Nanobody mutations at the surface of a Cellulomonas luciferase-like protein

This site asks a binder to cover nonpolar side chains set among charged ones, on helices flanked by loops with exposed backbone. Burying the nonpolar surface also strips water from its polar neighbors, which then need new partners. The target is a luciferase-like domain-containing protein from Cellulomonas, possibly a single domain of it, and the binder is a nanobody. All structures and binding effects described here are computed, and none has been measured.

Target sequence: MSYAIIGGQPASFAPLVDLYREAYAASTRPGRPAEPHVSVAGIGFVADDGRAARDLFYPYWHESMRRIASERGFAQPNRIAFEAQSARGGAFFVGHPEEVAERVVALHAVLGHDRQAFQMDLSGVPQRESMHAIELLGTRVAPLVREALGA

Starting nanobody: QVQLVETGGGLVQAGGSLRLSCAASGSTSRINAMGWFRQAPGKEREFVATITRSDDNTYYADSVKGRFTISRDNGKNMVYLQMHSLKPEDTAIYYCAAVTLFEFFIFREKLYWGQGTQVTVSS

Folding the sequences together gives this model.
Amino acid sequence: MSYAIIGGQPASFAPLVDLYREAYAASTRPGRPAEPHVSVAGIGFVADDGRAARDLFYPYWHESMRRIASERGFAQPNRIAFEAQSARGGAFFVGHPEEVAERVVALHAVLGHDRQAFQMDLSGVPQRESMHAIELLGTRVAPLVREALGA
Amino acid sequence: QVQLVETGGGLVQAGGSLRLSCAASGSTSRINAMGWFRQAPGKEREFVATITRSDDNTYYADSVKGRFTISRDNGKNMVYLQMHSLKPEDTAIYYCAAVTLFEFFIFREKLYWGQGTQVTVSS
């Protein structure tokens, strides 16, 4: 089961994950895996410095959301909403490697998900910064998460 | 439902100081950030400063950086904007704002506004 969490409070997905696991445990479908698999995807961006990550990502996030909000009639994006979502408890994993890893571990403590994915390719983020973020995810964030979870 | 009440606006000489306060009440448990916007006559409302609930992370508009300081109390329901070195260009209605994180299936935050408090900086 995959959950895309691009806003709101990610911890609020816990009842849905619990319901999925309960239904999976009751299922007798032939050929199913022995254990349910839960994946969570969200917005993420990593840089060496947390304030730099948020400041770099914000204008690209803002432009993407401005267009969507205008087309869908949603509230216009603003800086206070972005900062709220990028803080602890929010849906955006935007920061330096240690704070991003901490937020993944905190969400794992609530949801118990098996995979965390990030969407970072919003509205033309420069390739150099995107490639560096991918490098940091693999070399810094992933090892920190594995260490915290005992893997 | 969140209610925001600003106090502390007024008239001040250029170079002076003011402190704005904002009290949040109602369903405040989901507030993840509070902050300040302002609107000068004939201009669009612009962001001033924000502080996050959990991290005490702050962010300032370039026009106020180094002059304004945002802070909050231990209860996380009061936010202050300490303004120093005020300029006539800071004259505006200042609005407190709060963002609550809701509904993981509806991809939008809920933004609450106070009534506004006038700040006037005379030359």

Numbering runs sequentially along each chain and follows no antibody scheme. At the start, the nanobody's framework and CDR loops meet the target helix running from R79 to S86, while CDR3 also reaches target I6, Q9, S12, F13 and L16. Mutations are always in the nanobody, and each variant is compared with the parent, the best design up to that point.

Variant 1. R30Y/T58S replaces a CDR1 arginine that hydrogen-bonds to target Q9 and a CDR2 threonine that grazes target R51. Computed binding goes down, and the parent is kept. The model cannot place the variant reliably. Loss of the arginine's hydrogen bond may contribute, but the two mutations cannot be separated.

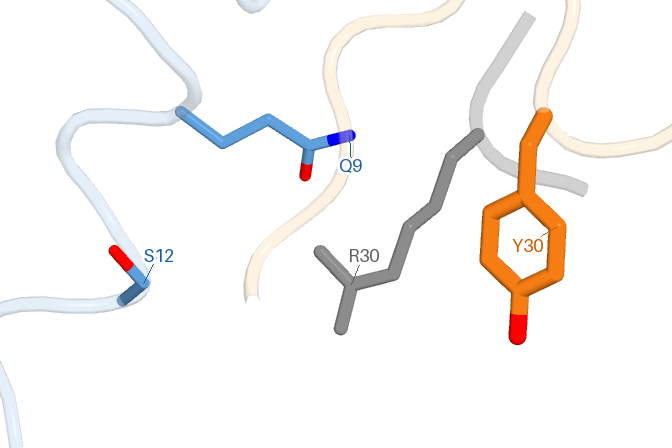
R30Y is shown near target Q9 and S12, with the old side chain in gray, the new one in orange and target residues in blue. These views use one predicted model apiece and draw its polar contacts as dashes; a bond that most other predictions lack is treated as absent in the text.

Variant 2. E103P changes a CDR3 glutamate that makes only slight contact with target G8. The modelled interface improves greatly, and this variant becomes the parent. The proline rests against target S12. In CDR2, binder D55 gains a salt bridge to target R88, and the backbone of binder T58 hydrogen-bonds to target R51. A compact residue may fit beside this target loop better than the long glutamate, allowing the whole nanobody to settle differently.

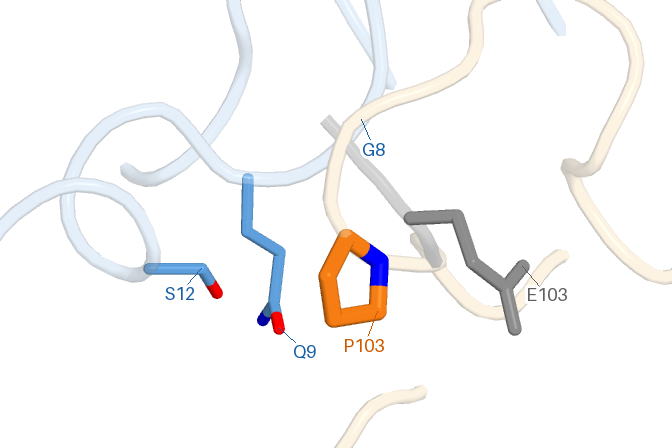
E103P is shown with target G8, Q9 and S12.

Variant 3. G35S adds a side chain to a CDR1 glycine at the fringe of target I80. The variant is much less likely to bind, by the model, and is dropped. No dependable complex emerges. There may be too little room for even a serine between the nanobody and the target helix.

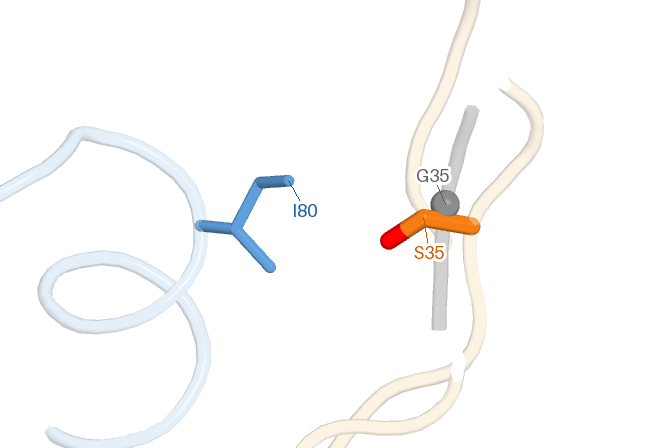
G35S is shown beside target I80.

Variant 4. E109F replaces a CDR3 glutamate that lies against target Q85 and hydrogen-bonds to it. The calculation favors the mutation, which is carried forward. The ring covers target A75, Q76, P77 and A81. Binder F37 and F47 gain contact with target N78 and I80, respectively, and binder S54 bonds to the backbone of target R88. Binder R30 and N32 lose their hydrogen bonds to target Q9 and A84. A broad aromatic face probably buries enough of this alanine- and proline-rich patch to outweigh the polar losses.

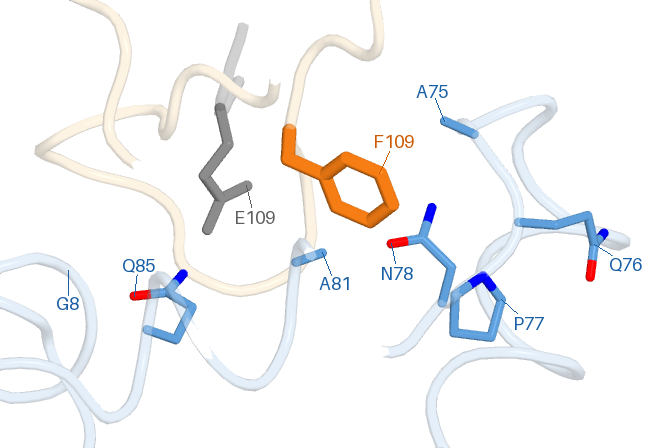
E109F is shown with target A75, Q76, P77, A81 and Q85.

Variant 5. D55R reverses the charge of a CDR2 aspartate that contacts target A87 and R88 and hydrogen-bonds to the R88 backbone. Computed binding goes down, so the aspartate stays. The arginine finds no lasting partner, although binder N32 gains bonds to the backbone of target A84 and R88. The lost aspartate bond is a likely cause, and repulsion from target R88 may add to it.

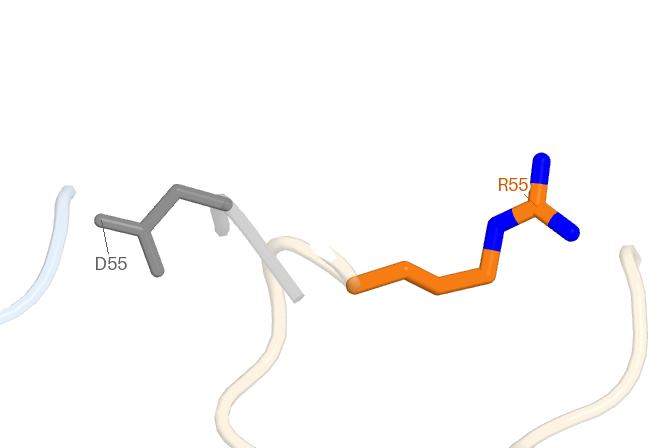
D55R is shown with the old binder laid onto the new pose, and no target residue is close enough to be drawn.

Variant 6. P103T/F109K alters two CDR3 residues: the proline, now in a backbone-to-backbone hydrogen bond with target Q9, and the phenylalanine over target A75, Q76, P77 and A81. The calculation strongly disfavors the pair, and neither is kept. The variant's position on the target is uncertain. A charged lysine seems a poor cover for that largely nonpolar patch, but the threonine could also be responsible.

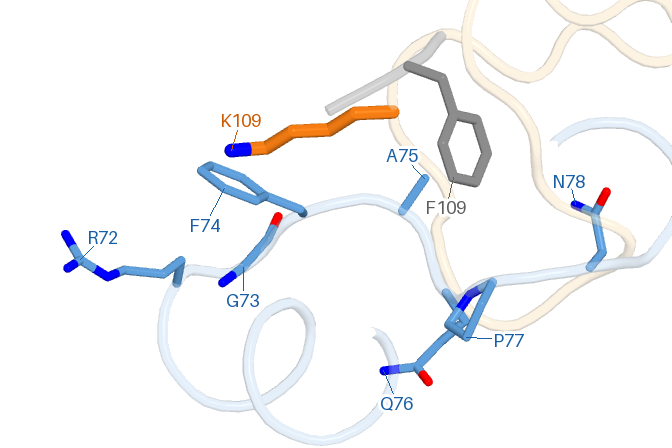
F109K is shown near target A75, Q76 and P77, with the variant laid onto the earlier design's pose.

Variant 7. I106P replaces a CDR3 isoleucine lying against target G7 and G8. Computed binding is essentially unchanged, and the parent is retained. The proline contacts target I6 and G7, and its backbone hydrogen-bonds to target Q85. Either nonpolar residue appears able to fill this space.

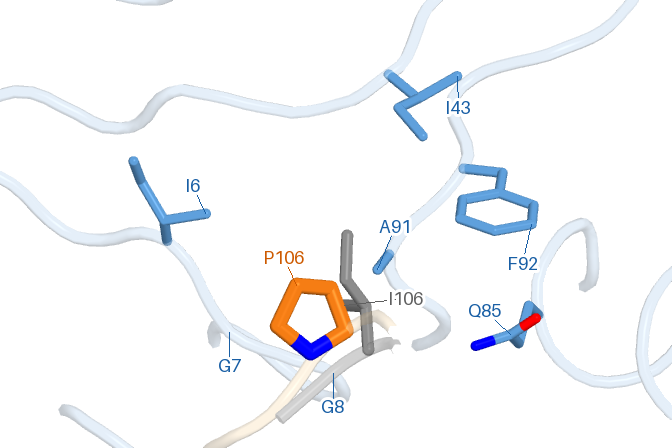
I106P is shown with target I6, G7, G8 and Q85.

Variant 8. L101Q puts an amide in place of a CDR3 leucine nestled against target Q9, A84 and Q85. The modelled interface deteriorates sharply, and the leucine stays. Glutamine retains only the Q85 contact, while binder F37 and S54 lose their side-chain fit with target N78 and R88. Despite the neighboring glutamines, this position probably needs a nonpolar group to sit on target A84.

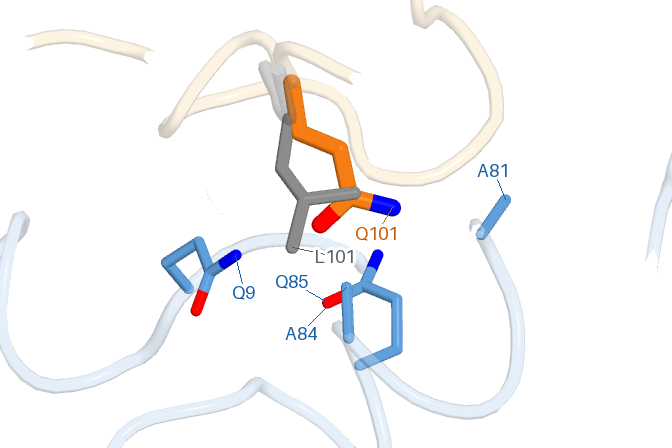
L101Q is shown with target Q9, A81, A84 and Q85.

Variant 9. M34T/N57R changes a CDR1 methionine that brushes target I80 and a CDR2 asparagine with no stable target contact. This variant is more likely to bind, by the model, and becomes the parent. The threonine remains marginal to the interface. The arginine forms a salt bridge with target E83, hydrogen-bonds to its backbone and lies along target R54 and S86. Pairing with E83 plausibly outweighs the nearby positive charge of target R54, though neither mutation is tested alone.

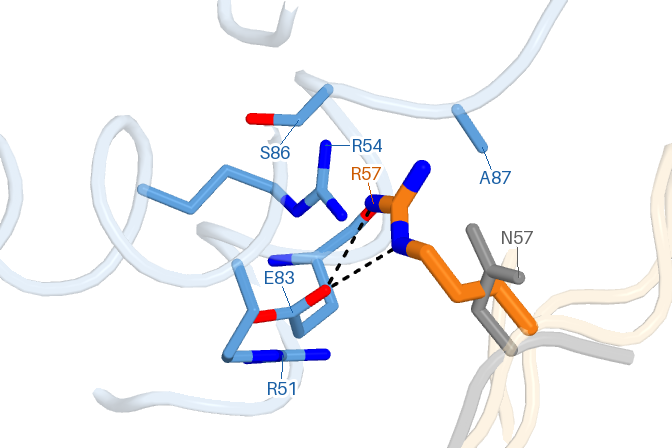
N57R is shown with target R54, E83 and S86.

Variant 10. A33V/F104T enlarges a CDR1 alanine touching target A84 and removes a CDR3 ring that rests on target S12 and F13. Computed binding goes down steeply, and both mutations are discarded. The model settles on no trustworthy arrangement. Crowding at target A84, loss of aromatic contact with target F13, or both could account for this.

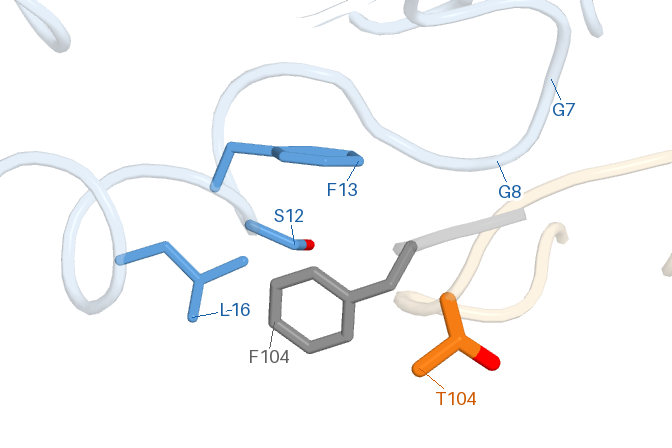
F104T is shown with target S12, F13 and L16.

Variant 11. F109L substitutes an aliphatic side chain for the ring that covers target A75, P77 and A81. The calculation disfavors it by a wide margin, so phenylalanine remains. Leucine only skims target A81. The backbone of binder L101 gains a bond to target Q9, but binder P103 loses its backbone bond to target G8. Hydrophobicity alone seems insufficient here, since leucine lacks the ring's reach and flat face.

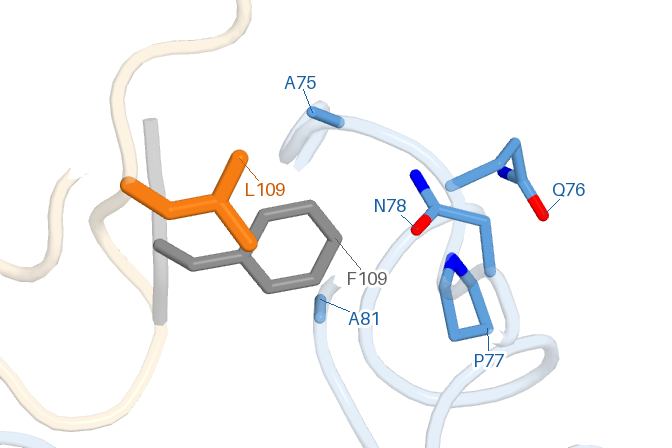
F109L is shown with target A75, P77 and A81.

Variant 12. Y59Q replaces a CDR2 tyrosine that lies against target R51, R79 and E83 and hydrogen-bonds to R79. The modelled interface deteriorates markedly, and the parent stands. Glutamine still touches target R79 and E83 and bonds to target D55, which also forms a salt bridge with binder K65. The R51 contact and the R79 bond are gone. New polar links apparently cannot replace a ring that both supports long charged side chains and offers a hydroxyl.

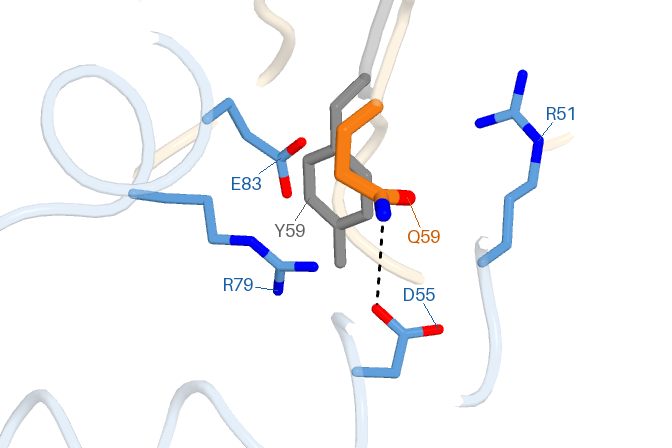
Y59Q is shown with target R51, D55, R79 and E83.

Variant 13. D55I makes nonpolar the binder aspartate that touches target A87 and bonds to the backbone of target R88. The variant is far less likely to bind, by the model, and is set aside. Isoleucine leans on R88 without bonding to it. Binder S54 loses its own bond to that backbone, as does binder P103 with target G8, and renewed bonds from binder N32 do not compensate. The exposed R88 backbone probably needs a polar partner at this position.

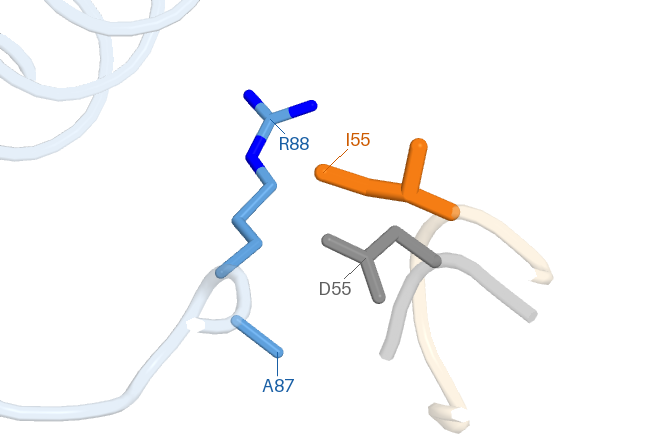
D55I is shown with target A87 and R88.

Variant 14. T50N/S54R changes a CDR2 threonine against target I80 and E83, together with the serine that contacts target R88 and bonds to its backbone. Computed binding goes down substantially, and neither mutation is adopted. Asparagine keeps the threonine's neighbors. The new arginine touches target R88 and G89 without the backbone bond, and binder D55 leaves target A87. The lost bond, adjacent positive charges or a more polar group over target I80 may each contribute.

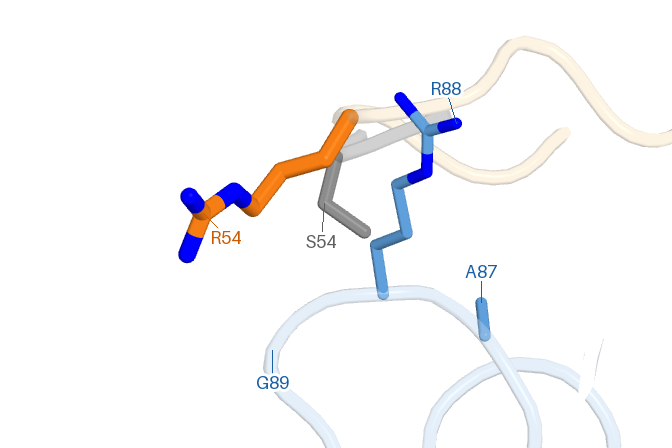
S54R is shown with target A87, R88 and G89.

Variant 15. F109P exchanges the aromatic ring over target A75, P77 and A81 for a small ring tied to the backbone. It is heavily disfavored by the calculation and is not kept. Proline reaches only target A81. Binder P103 loses its bond to target G8, and binder I106 loses both its contact with target I43 and its bond to Q85. As with leucine, the patch is left largely uncovered, and proline may also distort CDR3.

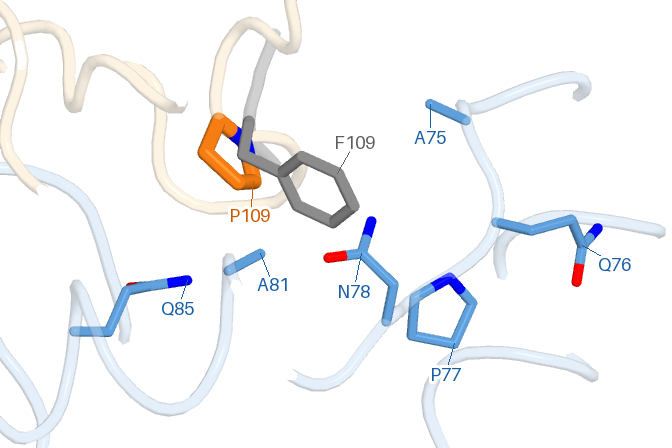
F109P is shown with target A75, P77, A81 and Q85.

Variant 16. D55G removes the binder side chain that contacts target A87 and bonds to the R88 backbone. The modelled interface deteriorates, and aspartate is again retained. Glycine makes no persistent contact, and binder S54 also separates from target R88, although binder R57 gains a bond to target S86. All three replacements at position 55 forfeit the aspartate's backbone bond, which suggests that it helps anchor CDR2.

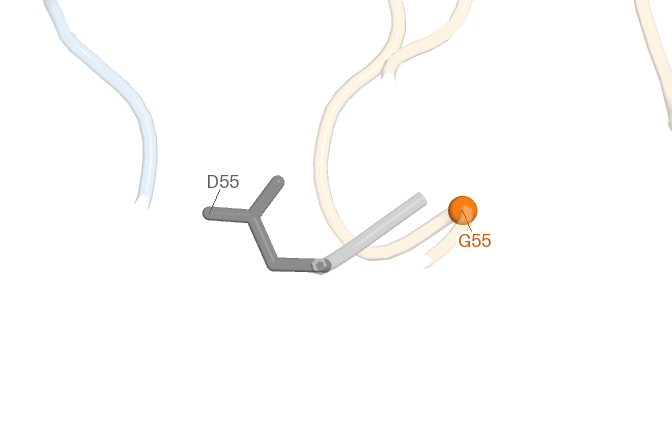
D55G is shown with the old binder laid onto the new pose, and no target residue lies near enough to appear.

Variant 17. A97P replaces an alanine at the base of CDR3 that has only glancing contact with target I80. By the model, the variant is much less likely to bind, so the parent is unchanged. Its placement is unreliable. So slight a contact does not explain the result; proline may instead disrupt the strand that supports CDR3.

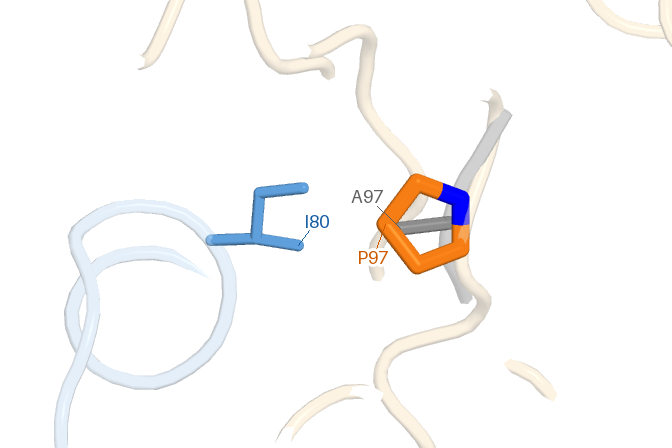
A97P is shown near target I80, with the variant laid onto the earlier design's pose.

Variant 18. P103D replaces the CDR3 proline that touches target Q9 and forms backbone-to-backbone bonds with G8 and Q9. The calculation favors neither version, and proline is kept. Aspartate preserves the backbone bond to target Q9 and adds hydrogen bonds to Q9 and S12, while the backbone of binder L101 also bonds to Q9. A negative charge is therefore tolerated, suggesting that the original glutamate's length mattered more than its charge.

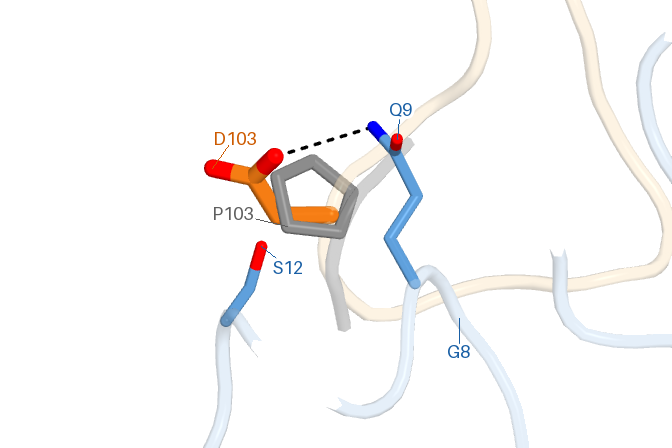
P103D is shown with target G8, Q9 and S12.

The best design overall is variant 9, which carries M34T/N57R/E103P/E109F. Its computed binding is far above that of the starting nanobody, and its interface is predicted with confidence.

Final nanobody: QVQLVETGGGLVQAGGSLRLSCAASGSTSRINATGWFRQAPGKEREFVATITRSDDRTYYADSVKGRFTISRDNGKNMVYLQMHSLKPEDTAIYYCAAVTLFPFFIFRFKLYWGQGTQVTVSS

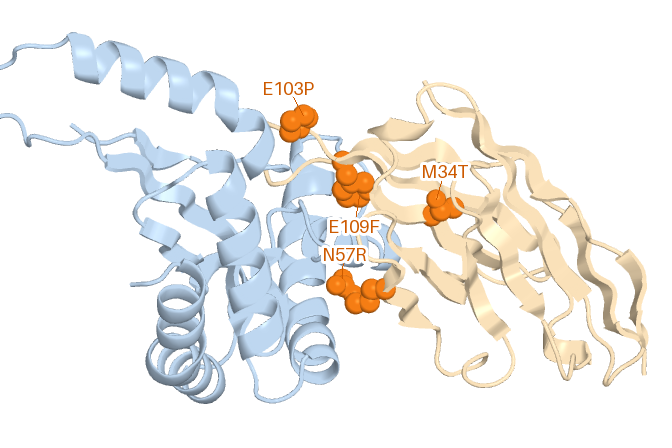
The whole final complex is shown with the target in pale blue, the binder in pale orange and the side chains that differ from the start as orange spheres.

The predictions favor a close nonpolar fit over target I80, A81 and A84, supplied by binder A33, F37, F47, V99 and L101, with glycine left at position 35. They favor aromatic rings at binder 109, over target A75, P77 and A81, and at binder 59, among target R51, R79 and E83. Binder F104 covers target S12 and F13, though its contribution is not isolated. Position 103 suits a compact residue, proline or aspartate, that lets the backbone pair with target Q9, and position 106 accepts isoleucine or proline.

In CDR2, the calculations favor aspartate at binder 55, which joins binder S54 in bonding to the backbone of target R88. An arginine at binder 57, paired with target E83, is probably helpful as well. The predictions argue against smaller nonaromatic residues at 109, glutamine at 59 or 101, replacements at 55 that give up its hydrogen bond, and proline at 97.